Mutations in a nanobody against a LytTR family DNA-binding domain-containing protein

The target was a LytTR family DNA-binding domain-containing protein from Erythrobacteraceae, with the sequence: MSPVRGDDTVRPKAAKLIYRLRTAIGSDLIALEMEDHYVRAHTVLGSELVLMRMRDAVAELDSLEGEQVHRSWWVARDSVTGVKRDGRNVRLQLEGGLEAPVARARLAELKQAGWL

The starting nanobody, numbered sequentially rather than by an antibody scheme, was: QVQLQESGGGLVQAGGSLRLSCAASGSDLISYILGWYRQAPGKLRELVAAISSKGRTVYADSVKGRFTISRDNAKNTVYLQMNSLKAEDTAVYYCNAHFYVDGEKQDYWGQGTQVTVSS

The two are predicted to dock like this:
Amino acid sequence: MSPVRGDDTVRPKAAKLIYRLRTAIGSDLIALEMEDHYVRAHTVLGSELVLMRMRDAVAELDSLEGEQVHRSWWVARDSVTGVKRDGRNVRLQLEGGLEAPVARARLAELKQAGWL
Amino acid sequence: QVQLQESGGGLVQAGGSLRLSCAASGSDLISYILGWYRQAPGKLRELVAAISSKGRTVYADSVKGRFTISRDNAKNTVYLQMNSLKAEDTAVYYCNAHFYVDGEKQDYWGQGTQVTVSS
């Protein structure tokens, strides 16, 4: 029997999508971005294209706290560093200098949920 | 243009400690993801540790529990505290800063500082 050596905290179960990524970019997700037929996964260490549809990628992230804030962007809650507003044009500022647009149809819901 | 300068390397006996520093000039590092990588002769450069702009840390399994990455944004500096050093830690250590421009990763690298651990 192998002993489990945990940290001093309980770690969240890894989302299914993380197992599709190369070890070199790690598992600390910032955002997903749609690029043609691919989803680009952005992590603290780097980014990688995964051949899958955005809706399927988002479904694999149900164990992580985050939101699809735009048809082309899913954002991890822990990655948000700020919000930029120019009228109804809202963008989330993310770690590493990434920015994600917020769809106008999502503004009221995301404000109610504390994202904005 | 960001320029990175490492310091703090040297010769140390196994079981000893060193603290590496990396000072930046040309721009502040507040929005950057910062890291330490190392390269031993004949090997590829590998991640040692990284720290995000919000302080999230990542460590290579081989250094977890022994090394600690930290950043001081006011001094525009990233640190690597290396404890319980082993011969296998002997390498050139490189500071890295990266950020994303239009979804593409941009990297800045220091010149490197040698760490040699004697047995």

All structures and binding changes described here were computational predictions, not experimental observations.

1. In the K54G variant, predicted recognition of the target was better than in the starting design. Lys54, in the binder's CDR2, had hydrogen-bonded to the backbone of target Asp78 and Val80 and rested against Thr81 and Glu95. Glycine kept only the main-chain hydrogen bond to Glu95, but its neighbors gained contacts: Ser52 settled against Glu95, Ser53 bonded to the Gly96 backbone, and Arg56 reached Asp78. Removing the long side chain may have let the loop fit the target more closely. This design became the current lead.

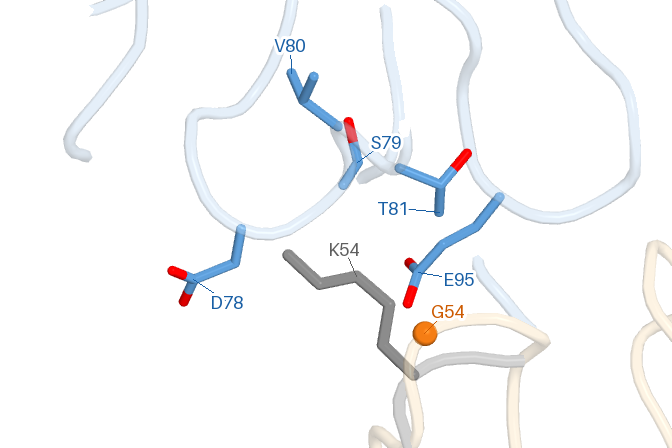
K54G beside target Asp78, Val80, Thr81 and Glu95, with the old side chain in gray, the new one in orange and target residues in blue. Here and below, any dashes link polar atoms that lie close in one sampled model; the text goes by what most predictions agree on, which may be fewer bonds.

2. The modeled complex suggested that S53F loosened binding relative to the current lead. The binder's Ser53 had hydrogen-bonded to the backbone of target Gly96. Phenylalanine, which has no polar group on its side chain, lost that bond and lay against target Thr81, while binder Arg56 came away from Asp78. The ring probably gained too little to offset these losses in CDR2. The mutation was dropped.

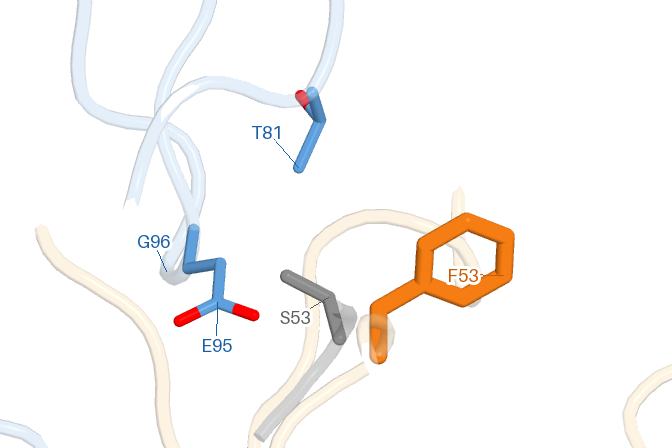
S53F with target Thr81, Glu95 and Gly96.

3. F99N left predicted binding about unchanged. Phe99, in the binder's CDR3, had lain across target Gly96 and Gly97, and the smaller asparagine reached only Gly96. Binder Arg56 also lost its contact with Asp78, and binder Tyr100 its hydrogen bonds to the Thr43 and Gly46 backbone. The contacts did not explain why these losses cost so little, but an aromatic ring appeared unnecessary at position 99. The current lead was kept.

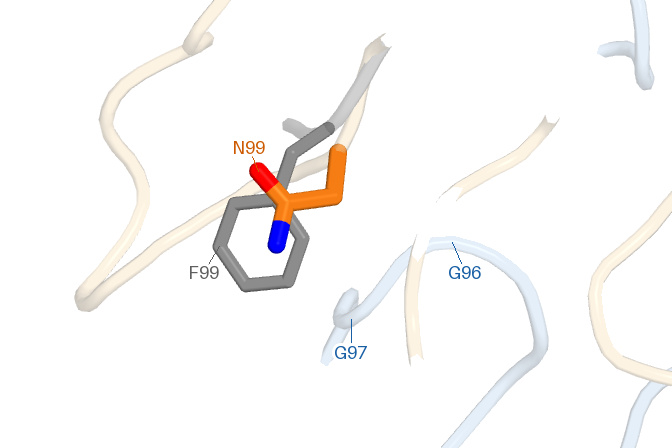
F99N next to target Gly96 and Gly97.

4. The binder with F99L was expected to bind the target more avidly than the current lead. Leucine only grazed target Gly96, where phenylalanine had covered both Gly96 and Gly97, and binder Gly54 lost its main-chain bond to Glu95. Added contact therefore could not account for the gain. Leucine may have suited the shape of CDR3 better, though this remained a guess. The design, now carrying K54G and F99L, became the current lead.

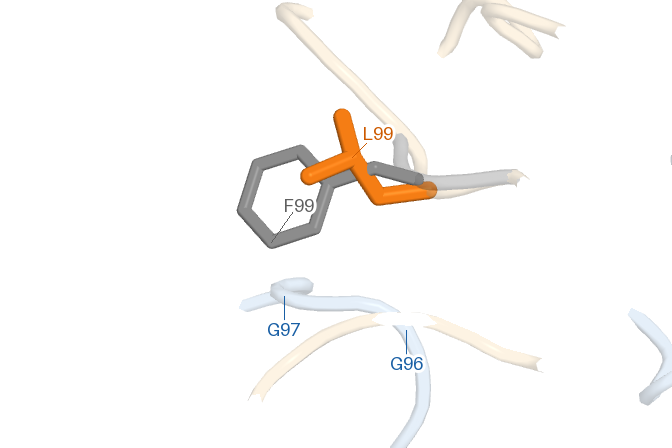
F99L next to target Gly96 and Gly97.

5. The CDR2 mutation S53D left modeled binding essentially as it was. Aspartate preserved the serine's hydrogen bond to the backbone of target Gly96 and added contact with Glu95. In CDR3, binder His98 moved off target Leu45, and Tyr100 lost its bonds to the Thr43 and Gly46 backbone. Taken with S53F, this suggested that position 53 accepted a small polar side chain more readily than a bulky ring, even a negative one beside Glu95. Ser53 was retained.

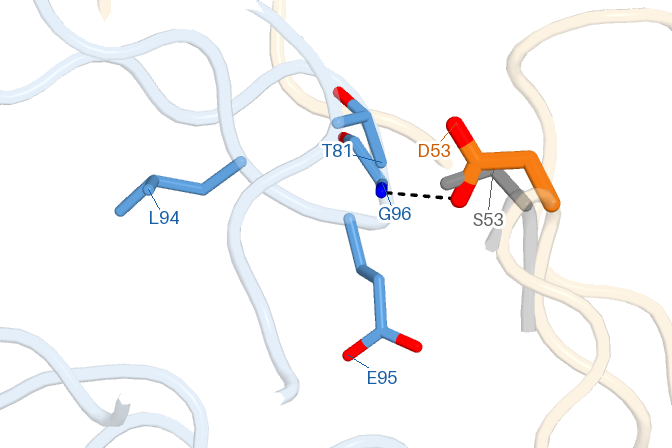
S53D among target Thr81, Leu94, Glu95 and Gly96.

6. The next mutation was L99K, and the predicted outcome was a steep decline in binding. Lysine, like leucine, made only glancing contact with target Gly96, so the differences lay elsewhere. Binder His98 lost its hydrogen bond to the Val44 backbone, Ser52 drew back from Glu95, and Arg56 left Asp78, although Gly54 regained its bond to Glu95. A charged side chain at position 99 may have unsettled CDR3, including the adjacent histidine, and shifted the whole binder. The current lead stayed in place.

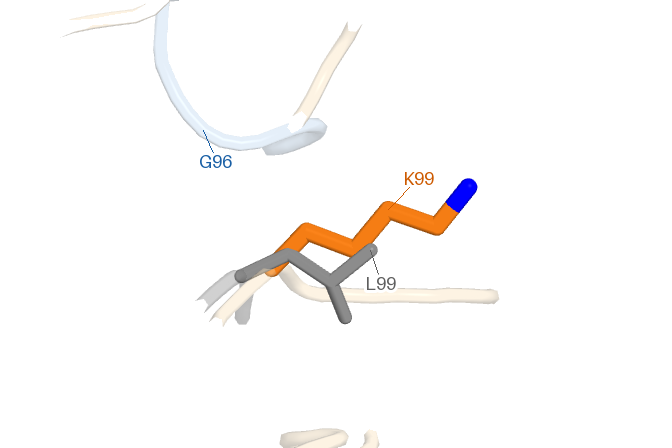
L99K near target Gly96.

7. In the L99H variant, computed recognition of the target was poorer than in the current lead. Histidine also just brushed target Gly96. Binder Gly54 recovered its bond to Glu95, but Tyr100 lost its contact with Gly46 and its hydrogen bonds to the Thr43 and Gly46 backbone. Those bonds had also disappeared with F99N and S53D at no clear cost, so they were at most a partial explanation. Position 99 seemed to act indirectly, perhaps by shaping its loop, and Leu99 was kept.

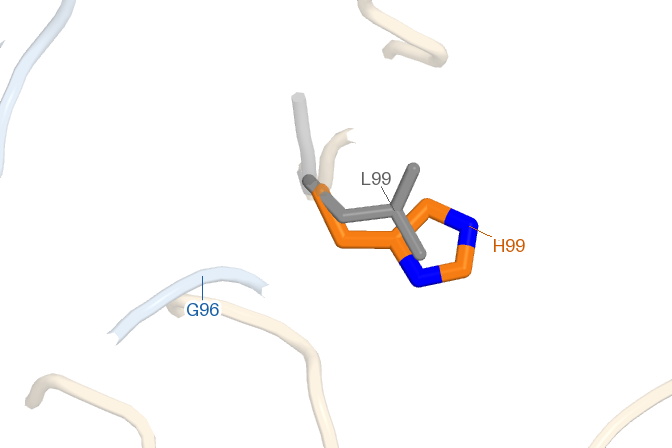
L99H near target Gly96.

8. Modeling suggested that Y100D greatly loosened binding compared with the current lead. The binder's Tyr100 had rested against target Gly46, Gly96 and Leu98, hydrogen-bonded to the backbone of Thr43 and Gly46, and paired its own main chain with that of Gly96. It thus bridged two separate stretches of the target. With aspartate, the binder could not be placed reliably, so no new contacts could be read. A short, charged side chain was presumably unable to span this site or cover its nonpolar surface. The mutation was discarded.

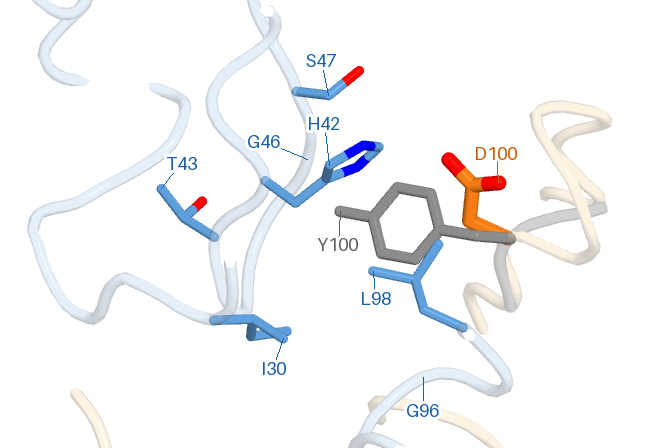
Y100D with target Ile30, His42, Thr43, Gly46, Gly96 and Leu98.

9. Y100G weakened predicted binding severely. Glycine removed the ring that had lain against target Gly46, Gly96 and Leu98, along with the hydroxyl able to bond to the target backbone, and the modeled binding arrangement was again uncertain. Because glycine carries no charge, the result pointed to loss of the tyrosine itself as a problem shared with Y100D. Extra flexibility in CDR3 may have added to the cost. Tyr100 stayed.

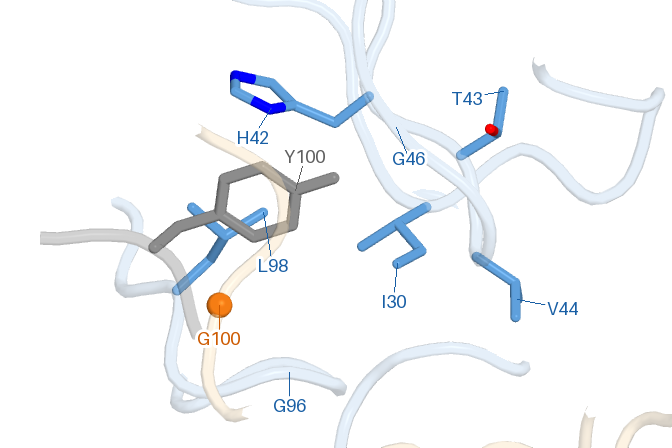
Y100G with target His42, Thr43, Val44, Gly46, Gly96 and Leu98.

10. The binder with I33L was predicted to bind less avidly than the current lead. Ile33, in the binder's CDR1, had sat against target Val44 and Gly96, and leucine extended this to Ile30 and Glu95. Binder Ser31 and Leu99 gained contacts with Gly96, and Gly54 with Glu95. However, CDR2 lost the contacts of Ser52 with Glu95, Ser53 with Gly96, and Arg56 with Asp78. Leucine is the same size as isoleucine but branches farther from the backbone, and that shape may have displaced CDR2 despite touching more of the target. Ile33 was retained.

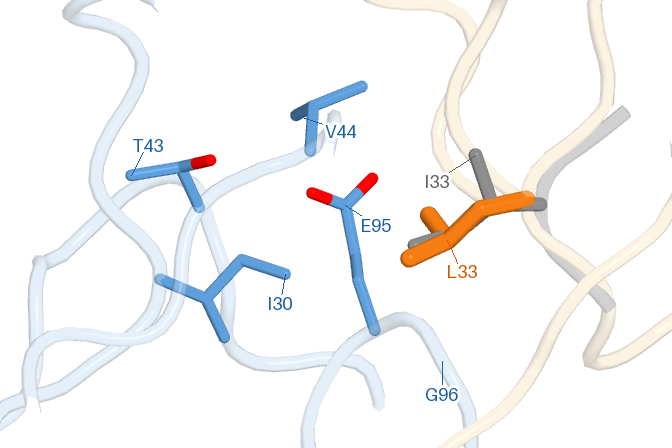
I33L among target Ile30, Thr43, Val44, Glu95 and Gly96.

11. The CDR3 mutation Y100V sharply weakened binding in the model. No dependable placement of the binder emerged. Valine is nonpolar, but it has neither the length and flat face with which tyrosine had covered target Gly46, Gly96 and Leu98 nor a hydroxyl for the Thr43 and Gly46 backbone. A small hydrophobic group thus seemed insufficient here, and the current lead was unchanged.

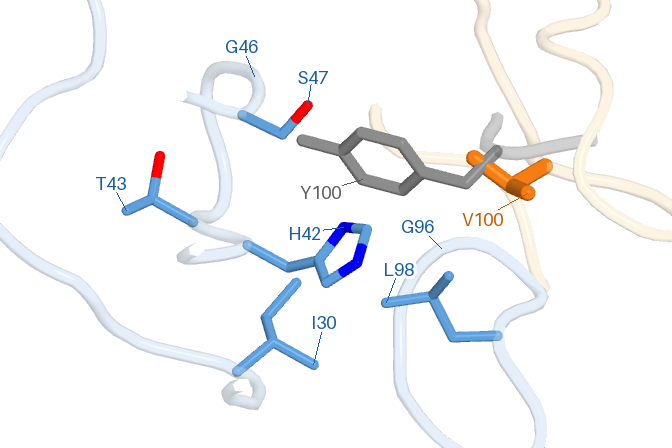
Y100V with target Ile30, His42, Thr43, Gly46, Gly96 and Leu98.

12. Two mutations were made together, S52T and K105R, and the predicted outcome was an improvement in binding. In CDR2, Thr52 kept the serine's contacts with target Val44 and Glu95, including the hydrogen bond to Glu95. In CDR3, Arg105 bonded to the backbone of target Leu45, as lysine had. New main-chain hydrogen bonds joined binder Ser31 to Gly96 and Gly97, and binder Gly103 to target Ser47. Meanwhile, Ser53 gave up its bond to Gly96 and His98 its contact with Leu45. These conservative changes may have seated the loops better, but neither could be credited alone. Both were carried into the current lead.

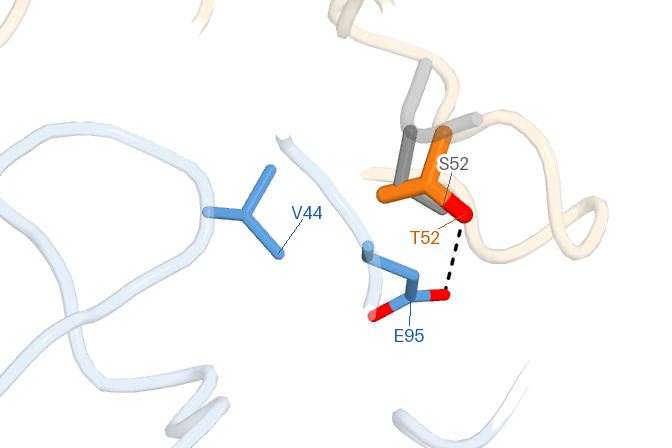
S52T beside target Val44 and Glu95.

13. In the Y100D variant, this time built on the updated lead, predicted recognition of the target was far poorer. Here the complex could be interpreted. Asp100 kept the main-chain bond to target Gly96 and still touched Leu98, but lost the tyrosine's other contacts with Thr43, Gly46 and Gly96. The recently gained bonds from binder Ser31 and Gly103 also vanished, while His98 picked up contact with Leu45 and Leu99 with Gly97. Main-chain pairing at position 100 was apparently not enough without the tyrosine side chain. The mutation was again discarded.

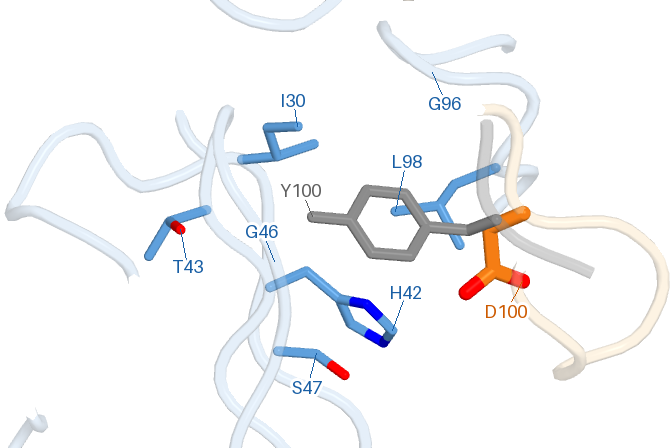
Y100D in the updated lead, with target His42, Thr43, Gly46, Ser47, Gly96 and Leu98.

14. The model suggested that A50I and H98D, introduced together, loosened binding drastically relative to the current lead. The binder's Ala50, in CDR2, had sat at the edge of target Val44 and Leu45, and its His98 had hydrogen-bonded to the Val44 backbone. The variant gave no trustworthy binding geometry. Isoleucine may have crowded the target loop, or aspartate may have placed a charge by nonpolar residues while being unable to donate a hydrogen bond as histidine can. These possibilities could not be separated, and neither mutation was kept.

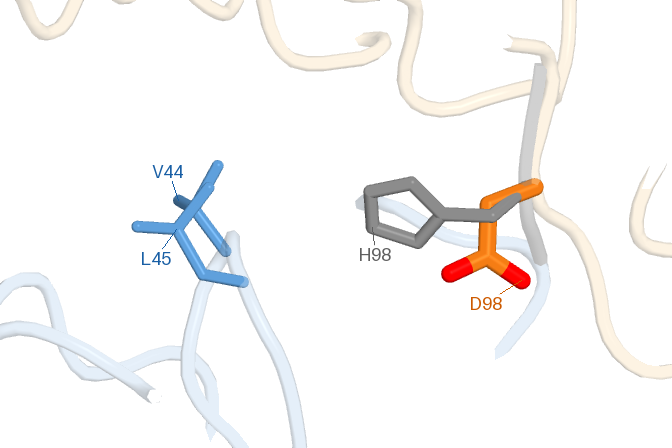
H98D near target Val44 and Leu45, with the variant laid onto the earlier design's pose.

15. R56A greatly weakened computed binding. Arg56, in the binder's CDR2, had formed a salt bridge with target Glu95, rested against Asp78 and hydrogen-bonded to the Leu29 backbone. Alanine made no consistent contact with the target. Binder Ser53 and Gly54 formed hydrogen bonds to Glu95, but Thr52 lost its own, and Ser31 detached from Gly96 and Gly97. The long, positive side chain probably anchored CDR2 between the acidic residues in a way that neutral hydrogen bonds could not replace. Arg56 was retained.

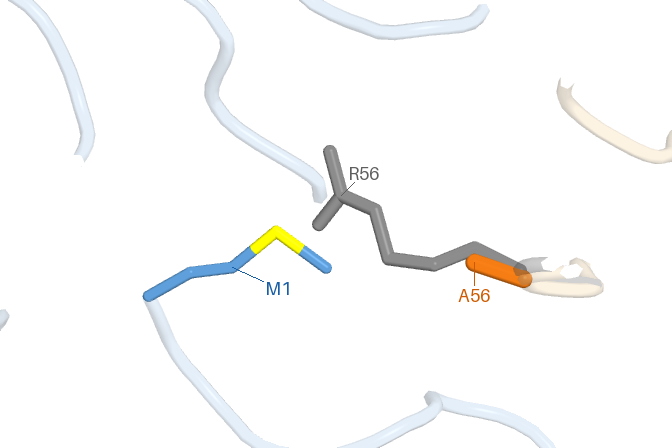
R56A, with the old binder laid onto the new pose and target Met1 drawn.

16. The binder with T52I was expected to bind less avidly than the current lead. Isoleucine still lay against target Val44 and Glu95, but it had no hydroxyl to bond to the glutamate. Binder Arg56 also lost its salt bridge with Glu95, and new hydrogen bonds from Ser53 and Gly54 to that residue did not appear to compensate. Since serine and threonine had both bonded to Glu95, a small hydroxyl-bearing residue seemed to suit this partly charged site better than a larger nonpolar one. Thr52 stayed.

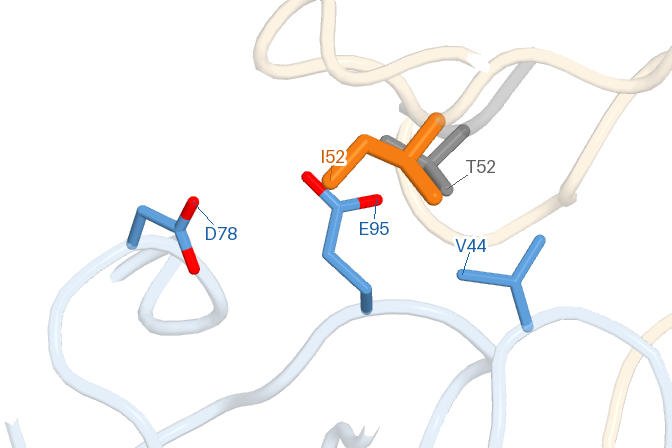
T52I with target Val44, Asp78 and Glu95.

17. The CDR1 mutation I33F weakened predicted binding by a wide margin. The binder's isoleucine had fitted against target Val44 and Gly96, whereas with phenylalanine the position of the binder was left in doubt. The ring may have been too large for the space between these target loops. Together with I33L, this suggested a site sensitive to both size and branching. The mutation was dropped.

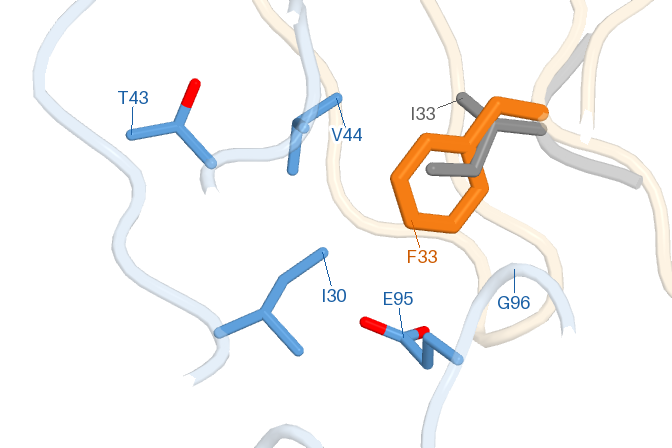
I33F among target Ile30, Thr43, Val44, Glu95 and Gly96.

18. The mutation S31N was made in CDR1, and the modeled outcome was no appreciable change in binding. The binder's Ser31 had formed main-chain hydrogen bonds with target Gly96 and Gly97, which Asn31 only skimmed. The contacts did not reveal why the loss was tolerated, but it implied that these bonds were dispensable and were not the main source of the gain in design 12. The current lead was kept.

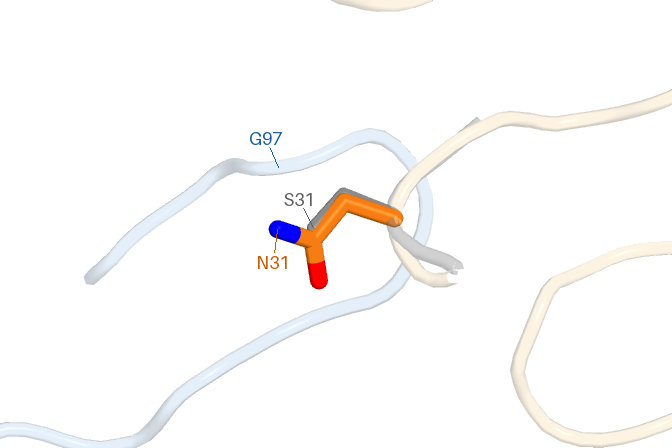
S31N near target Gly97.

The best design overall was design 12, which carried S52T, K54G, F99L and K105R. It was predicted to bind far better than the starting nanobody, and its interface was modeled with confidence. Its sequence was: QVQLQESGGGLVQAGGSLRLSCAASGSDLISYILGWYRQAPGKLRELVAAITSGGRTVYADSVKGRFTISRDNAKNTVYLQMNSLKAEDTAVYYCNAHLYVDGERQDYWGQGTQVTVSS

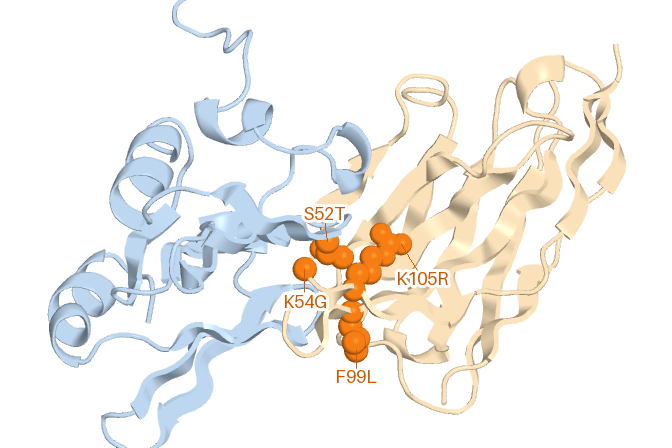
The whole final complex, with the target in pale blue, the binder in pale orange and the side chains that differ from the start as orange spheres.

Overall, the predictions favored a binder that gripped the target loops around Val44–Leu45 and Glu95–Gly96, using nonpolar contact and hydrogen bonds to exposed backbone. The interface relied most clearly on three binder positions: tyrosine at 100 to bridge Gly46, Gly96 and Leu98; arginine at 56 to meet Glu95 and Asp78; and isoleucine at 33 to fit against Val44 and Gly96. Position 52 was best served by a small hydroxyl-bearing side chain bonding to Glu95, and the threonine there had been favored jointly with Arg105, which bonded to the Leu45 backbone. Binder His98, Leu47, Val58 and Gly103 completed the interface, though none was tested alone.

Around these contacts, the predictions favored glycine at 54 and leucine at 99, although both touched less of the target than the residues they replaced. Small polar residues were tolerated at 31 and 53. The modeled results argued against short side chains at 56 or 100, leucine or phenylalanine at 33, isoleucine at 52, phenylalanine at 53, lysine or histidine in place of Leu99, and the combination of A50I with H98D.